Student: The target is a DUF3486 family protein from unclassified Oscillospiraceae, possibly just one domain: MPLKNGAKHGGRERERRRCMLTEADRSVLNEVYRSSKAGVDAVHAVIAKVYDDDLALDLNRLAYEYSKIEERASSRLYENGFRPKGDGLMEQAVQWGNLQLNTLTNISTEHIARLMIQDSAGKMLAMKQMMRDQTACGKMSMELAEELTGFEKKAIRRLKAYVEE

The starting minibinder is: SLLRRVFRRFLRIMPELAREIFRLADDDEEAEKVFKAVKKYFTKILERILRKVAEAGGDDDEEELRRLLRELRRNQ

This is the structural model for those sequences.
């Protein structure tokens, strides 16, 4: 209960608004931050290997959209006195390394698109699990999480254009 | 051979992995620990891949596989 109970200064109404985040809200918002940041990192891990101009454009636009969602989640956390927590160094290294190994001998457009689809699907499932687990989450936090999962669905549909069935 | 190509490309990733980890880290000691752990993890994955490739390639790859696995163990 660190900062919420100690402030009896001017600006009290703003501090109360920022301290209205529940533990469920923090968990959901942090997962939005972590997941969207991981999405940016995944694009950056492979973009230099992408030779198809359309895929490169699509992936860069995905990274941009992830970064906007990441910023909104982090801003809401900071405004309420909480610092966003990303993946640890080990997890970031494993994510980067896995993408390098999966593109070791195959950088075809279809293969890279499949890797990005798998990345989006995994993050979407994890986000949905967090949303189910945090039933006390407020409307604004839930809406941002829903925006992220909706974006992941759209990303998967777009990337499927590069994958033959 | 496919075995040697895969091995060479893996070896080229290791310096890049180190640079990325040290770029991300705030503490050099932590970065070294993470690099060592991740290198071991990916070395095990490569061993599995090389064994599968050798099995598909038949008996002429068996000695090359053993040589590459010894080199991997020295580099951990």
């Amino acid at each position: 209960m660190p900062l919420k109970n100690g402030a009896k200064h001017g600006g009290r109404e703003r501090e109360r608004r920022r301290c209205m985040l529940t533990e469920a809200d923090r968990s959901v918002l942090n997962e939005v931050y972590r997941s969207s940041k991981a999405g940016v990192d995944a694009v950056h891990a492979v973009i230099a290997k992408v030779y198809d101009d359309d895929l490169a454009l699509d992936l860069n636009r995905l990274a941009y959209e992830y970064s906007k969602i990441e910023e909104r989640a982090s801003s809401r956390l900071y405004e309420n006195g909480f610092r966003p927590k990303g993946d640890g160094l080990m997890e970031q290294a494993v994510q980067w390394g896995n993408l390098q190994l999966n593109t070791l001998t195959n950088i075809s457009t279809e293969h890279i698109a499949r890797l990005m689809i798998q990345d989006s699907a995994g993050k979407m499932l994890a986000m949905k699990q967090m949303m189910r687990d945090q039933t006390a989450c407020g409307k604004m936090s839930m809406e941002l999480a829903e925006e992220l999962t909706g974006f992941e669905k759209k990303a998967i549909r777009r990337l499927k254009a590069y994958v033959e069935e | 051979s496919l075995l040697r190509r895969v091995f060479r490309r893996f070896l080229r990733i290791m310096p890049e992995l180190a640079r990325e980890i040290f770029r991300l880290a705030d503490d050099d000691e932590e970065a070294e620990k993470v690099f060592k752990a991740v290198k071991k993890y990916f070395t095990k994955i490569l061993e599995r891949i090389l064994r599968k490739v050798a099995e598909a390639g038949g008996d002429d790859d068996e000695e090359e596989l053993r040589r590459l696995l010894r080199e991997l163990r020295r580099n951990q």

Where do they meet?

Tutor: Binder helices 1 and 2 cover a mostly helical stretch of the target around residues 89 to 105. Target L89 and M90 offer nonpolar surface at one end, W96 in the middle, and L101 and loop residue L104 at the other end. All structures and outcomes here are computed predictions, not measurements.

Student: What does I21A do in binder helix 1?

Tutor: It is predicted to destabilize the complex severely. I21 rests against target L89 and A93, whereas with alanine the binder has no reliable placement. Shortening the side chain probably leaves a hydrophobic gap. The starting design stays the reference.

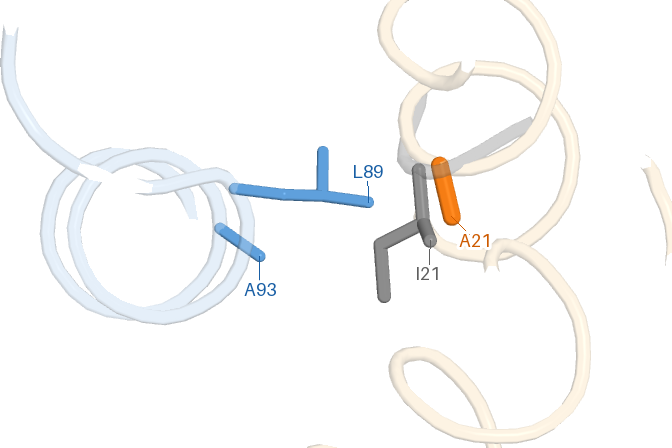
I21A beside target L89 and A93, with the old side chain gray, the new orange and target residues blue. Only one of the repeated predictions is pictured each time, with dashes for its possible hydrogen bonds; only those that persist from model to model count as bonds in the text.

Student: And E30L, in helix 2?

Tutor: That variant ranks worse. E30 lies against target L89, but leucine makes no consistent contact, and binder A25 loses L89 too. Adding hydrophobicity near a nonpolar residue does not guarantee packing.

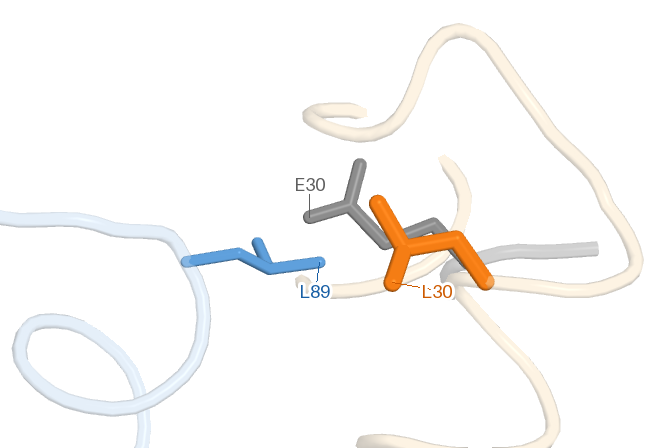
E30L beside target L89.

Student: How about V38Y, on the same helix?

Tutor: It is computed to be highly unfavorable. V38 touches target M90, and tyrosine leaves the binding arrangement uncertain. The ring may be too bulky for the space between the helices.

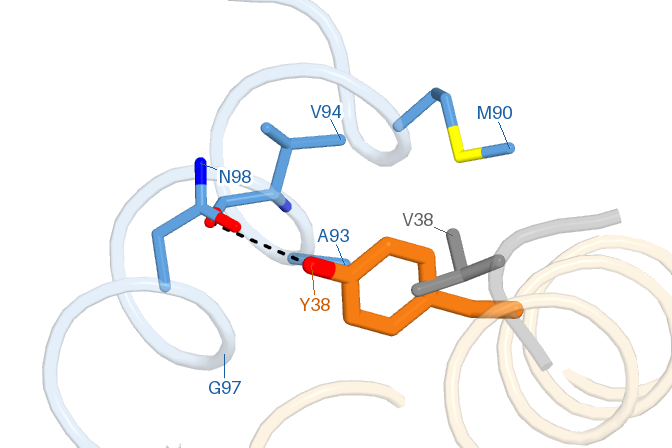
V38Y with target M90, A93, V94, G97 and N98.

Student: What happens with L24F, at the end of helix 1?

Tutor: The edit is predicted to be deleterious. Both side chains meet target L89 and Q92, so the contacts alone don't explain it. A rigid, flat ring may fit less comfortably.

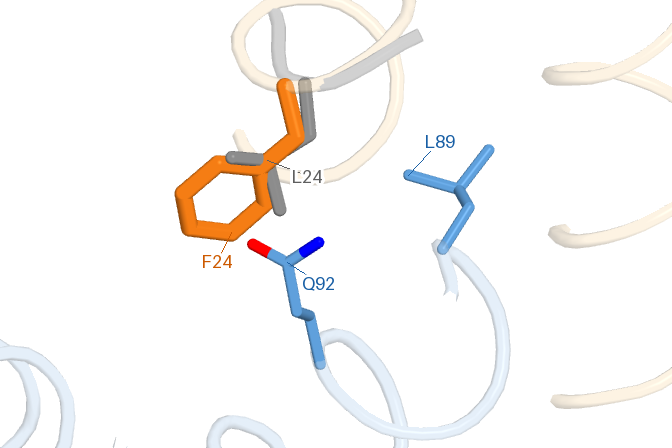
L24F beside target L89 and Q92.

Student: And E16Y, midway along that helix?

Tutor: It ranks far worse. E16 leans on target W96, while the tyrosine variant finds no dependable pose. Aromatic rings can stack with tryptophan, but this position may lack the room or the angle.

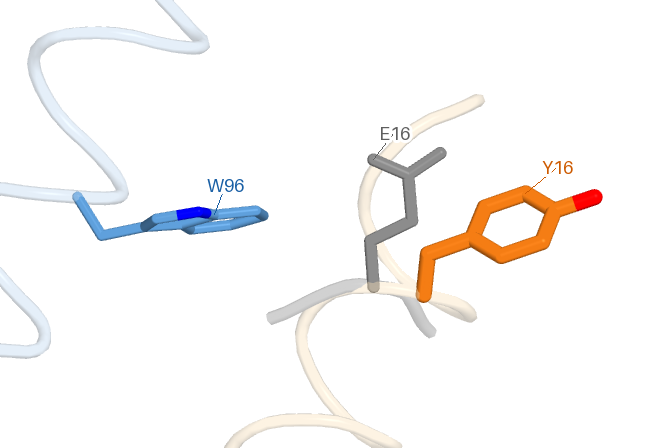
E16Y laid onto the reference pose, beside target W96.

Student: What about E20Q, a turn later?

Tutor: It is predicted to be neutral. Glutamine keeps glutamate's contact with target W96, though binder A25 slips away from target L89. The two side chains are similarly shaped, suggesting that the charge matters little here. The reference keeps E20.

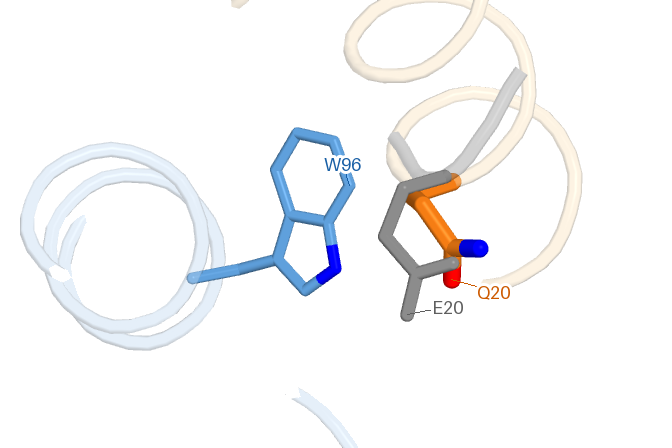
E20Q beside target W96.

Student: How does F42D fare in helix 2?

Tutor: It is predicted to be very harmful. F42 spans target V94, G97, N98 and L101, and with aspartate no convincing complex emerges. The likely cost is losing nonpolar cover while putting a charge where water cannot easily reach.

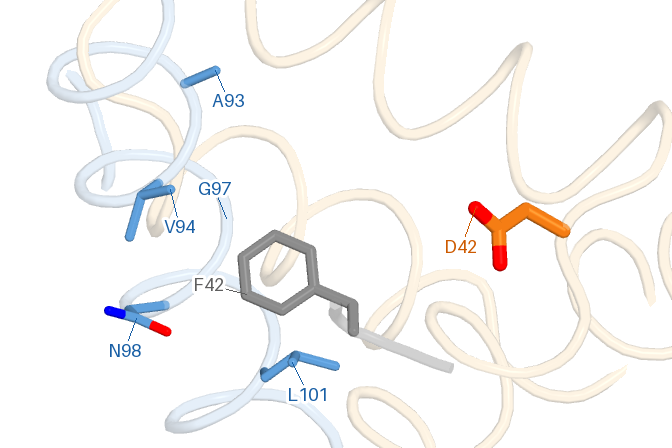
F42D laid onto the reference pose, with target A93, V94, G97, N98 and L101.

Student: Back at position 24, what does L24M do?

Tutor: It is predicted to stabilize the complex, and this variant becomes the reference. Methionine touches target L89 and Q92, just as leucine and phenylalanine do. With the partners unchanged, one can only infer that its flexible, unbranched chain fits them better.

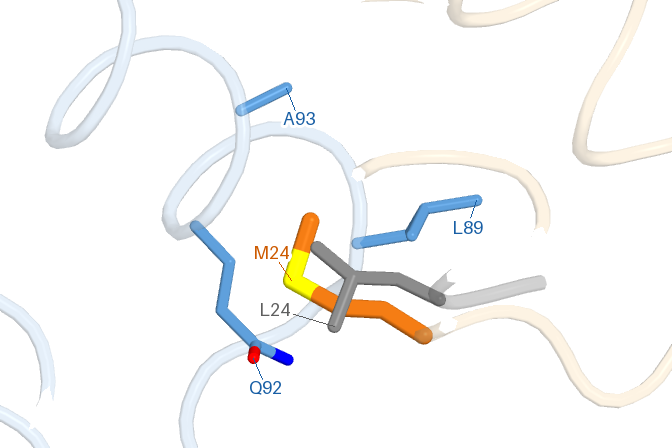
L24M with target L89, Q92 and A93.

Student: With M24 in place, what about I21F?

Tutor: That is computed to be strongly unfavorable. Phenylalanine still meets target L89 and A93, and binder Y41 gains target M90 and V94, but binder M24 loses L89. Together with I21A, this suggests a space sized for isoleucine, which alanine underfills and phenylalanine crowds.

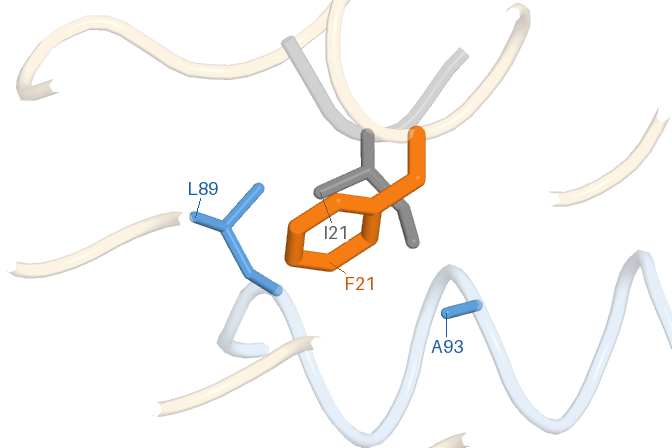
I21F beside target L89 and A93.

Student: And L46F, in helix 2?

Tutor: It is predicted to be beneficial, so F46 joins M24 in the reference. Leucine only grazes target L104, whereas phenylalanine settles against it, and binder V6 gains contact with target T105. The larger side chain apparently closes a gap beside the target's loop.

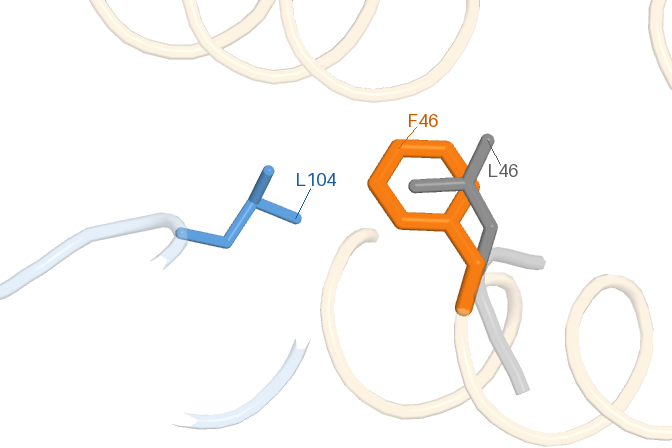
L46F beside target L104.

Student: What does E16I do?

Tutor: It ranks worse, although isoleucine keeps the contact with target W96. Since tyrosine also does poorly, this position may prefer glutamate, whose methylene groups can touch the ring while its charged tip stays in water.

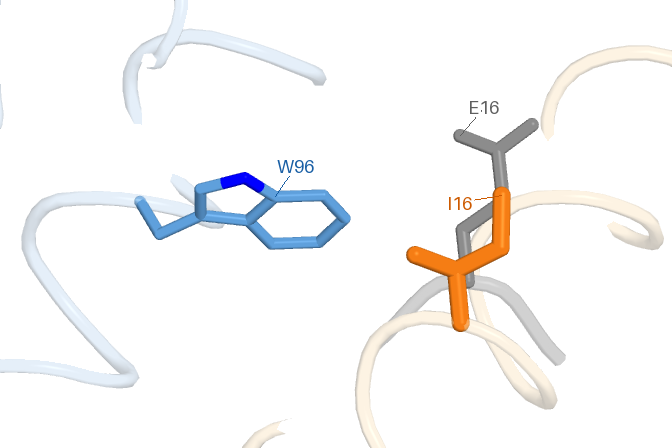
E16I beside target W96.

Student: How about V34P, in helix 2?

Tutor: The edit is predicted to destabilize the complex greatly. V34 nestles against target L89 and M90, but the proline variant cannot be placed with confidence. Proline lacks the backbone NH needed for helical hydrogen bonding, so it probably distorts this helix.

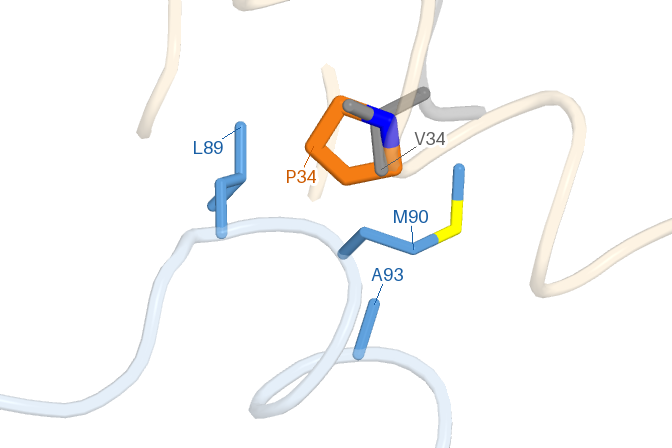
V34P laid onto the reference pose, with target L89, M90 and A93.

Student: And I13V, in helix 1?

Tutor: It is predicted to be harmless, but brings no gain and isn't kept. I13 reaches target W96 and Q100, while the shorter valine retains only Q100. Binder F10 picks up target L104, which may compensate.

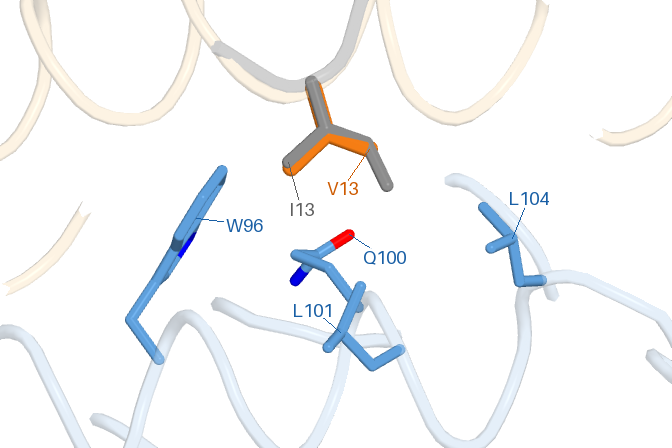
I13V with target W96, Q100, L101 and L104.

Student: What about R9K, a turn earlier?

Tutor: That ranks about the same, so R9 stays. Arginine lies along target L104 and hydrogen bonds to its backbone. Lysine keeps the packing and the positive charge without that bond, which suggests the bond contributes little.

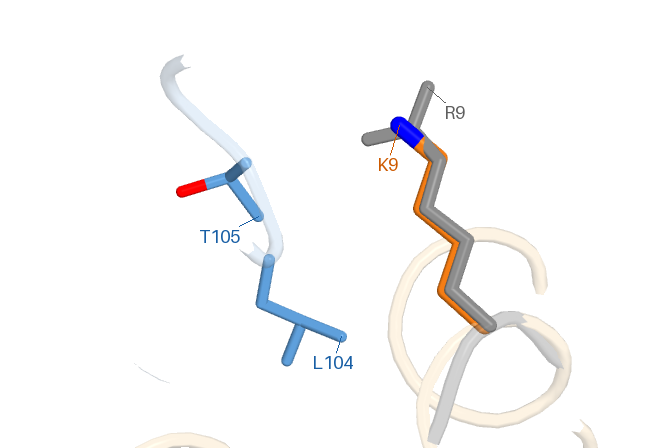
R9K beside target L104 and T105.

Student: How does A31I fare, early in helix 2?

Tutor: It is predicted to be neutral and is not carried forward. Either side chain merely brushes target L89, while binder M24 trades target L89 for A93. Position 31 seems too peripheral for the extra bulk to pay.

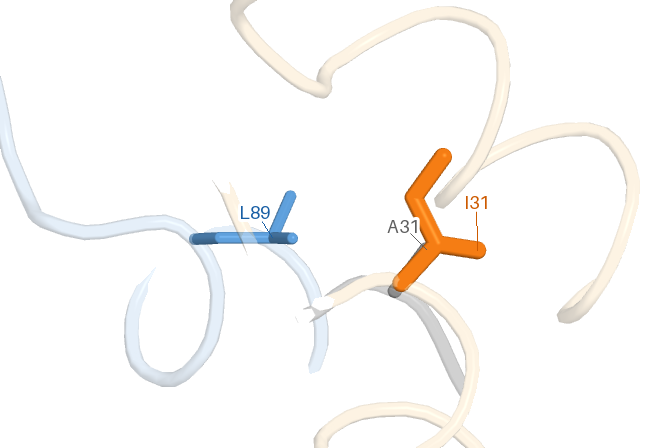
A31I beside target L89.

Student: And V6K, near the start of helix 1?

Tutor: The ranking is essentially unchanged, and V6 remains. Valine contacts target L104 and T105. Lysine keeps L104 and hydrogen bonds to T105, which binder R9 now touches as well. This edge appears to accept either polar or nonpolar contact.

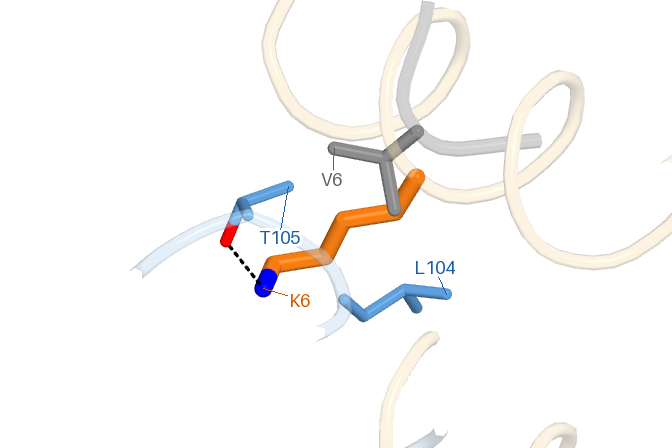
V6K beside target L104 and T105.

Student: What does F42L do?

Tutor: It is computed to be favorable and enters the reference. Leucine keeps target G97 and L101 but gives up V94 and N98. Binder Y41 now packs against N98 and hydrogen bonds to it, and binder A37 reaches target M90. A smaller side chain may let helix 2 settle closer, provided it stays hydrophobic, unlike aspartate.

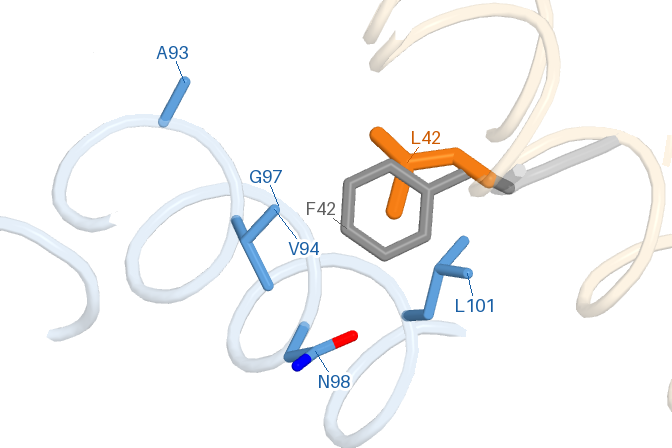
F42L with target A93, V94, G97, N98 and L101.

Student: Which design is best overall?

Tutor: L24M+L46F+F42L, which ranks far better than the start and has a confidently predicted interface. Its sequence is: SLLRRVFRRFLRIMPELAREIFRMADDDEEAEKVFKAVKKYLTKIFERILRKVAEAGGDDDEEELRRLLRELRRNQ

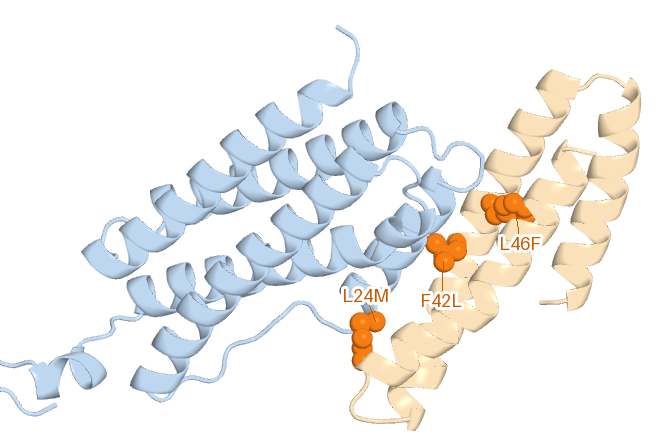
The final complex, with the target pale blue, the binder pale orange and the side chains changed by L24M+L46F+F42L as orange spheres.

Student: So what does this target want from a binder?

Tutor: The predictions favor a hydrophobic face with carefully sized side chains. Around target L89, M90 and A93, that means isoleucine at binder position 21, flexible methionine at 24 and compact valines at 34 and 38. Leucine at 42 suits target G97 and L101, with binder Y41 alongside bonding to target N98, and phenylalanine at 46 reaches target L104.

They also favor keeping binder E16 beside target W96 and binder E30 beside target L89, over the more hydrophobic replacements tried. Binder positions 6, 9, 13, 20 and 31 each tolerate the one edit made there, without gain. The things to avoid are shrinking 21, aromatic rings at 16, 21, 24 or 38, aspartate at 42, and proline within the helix at 34.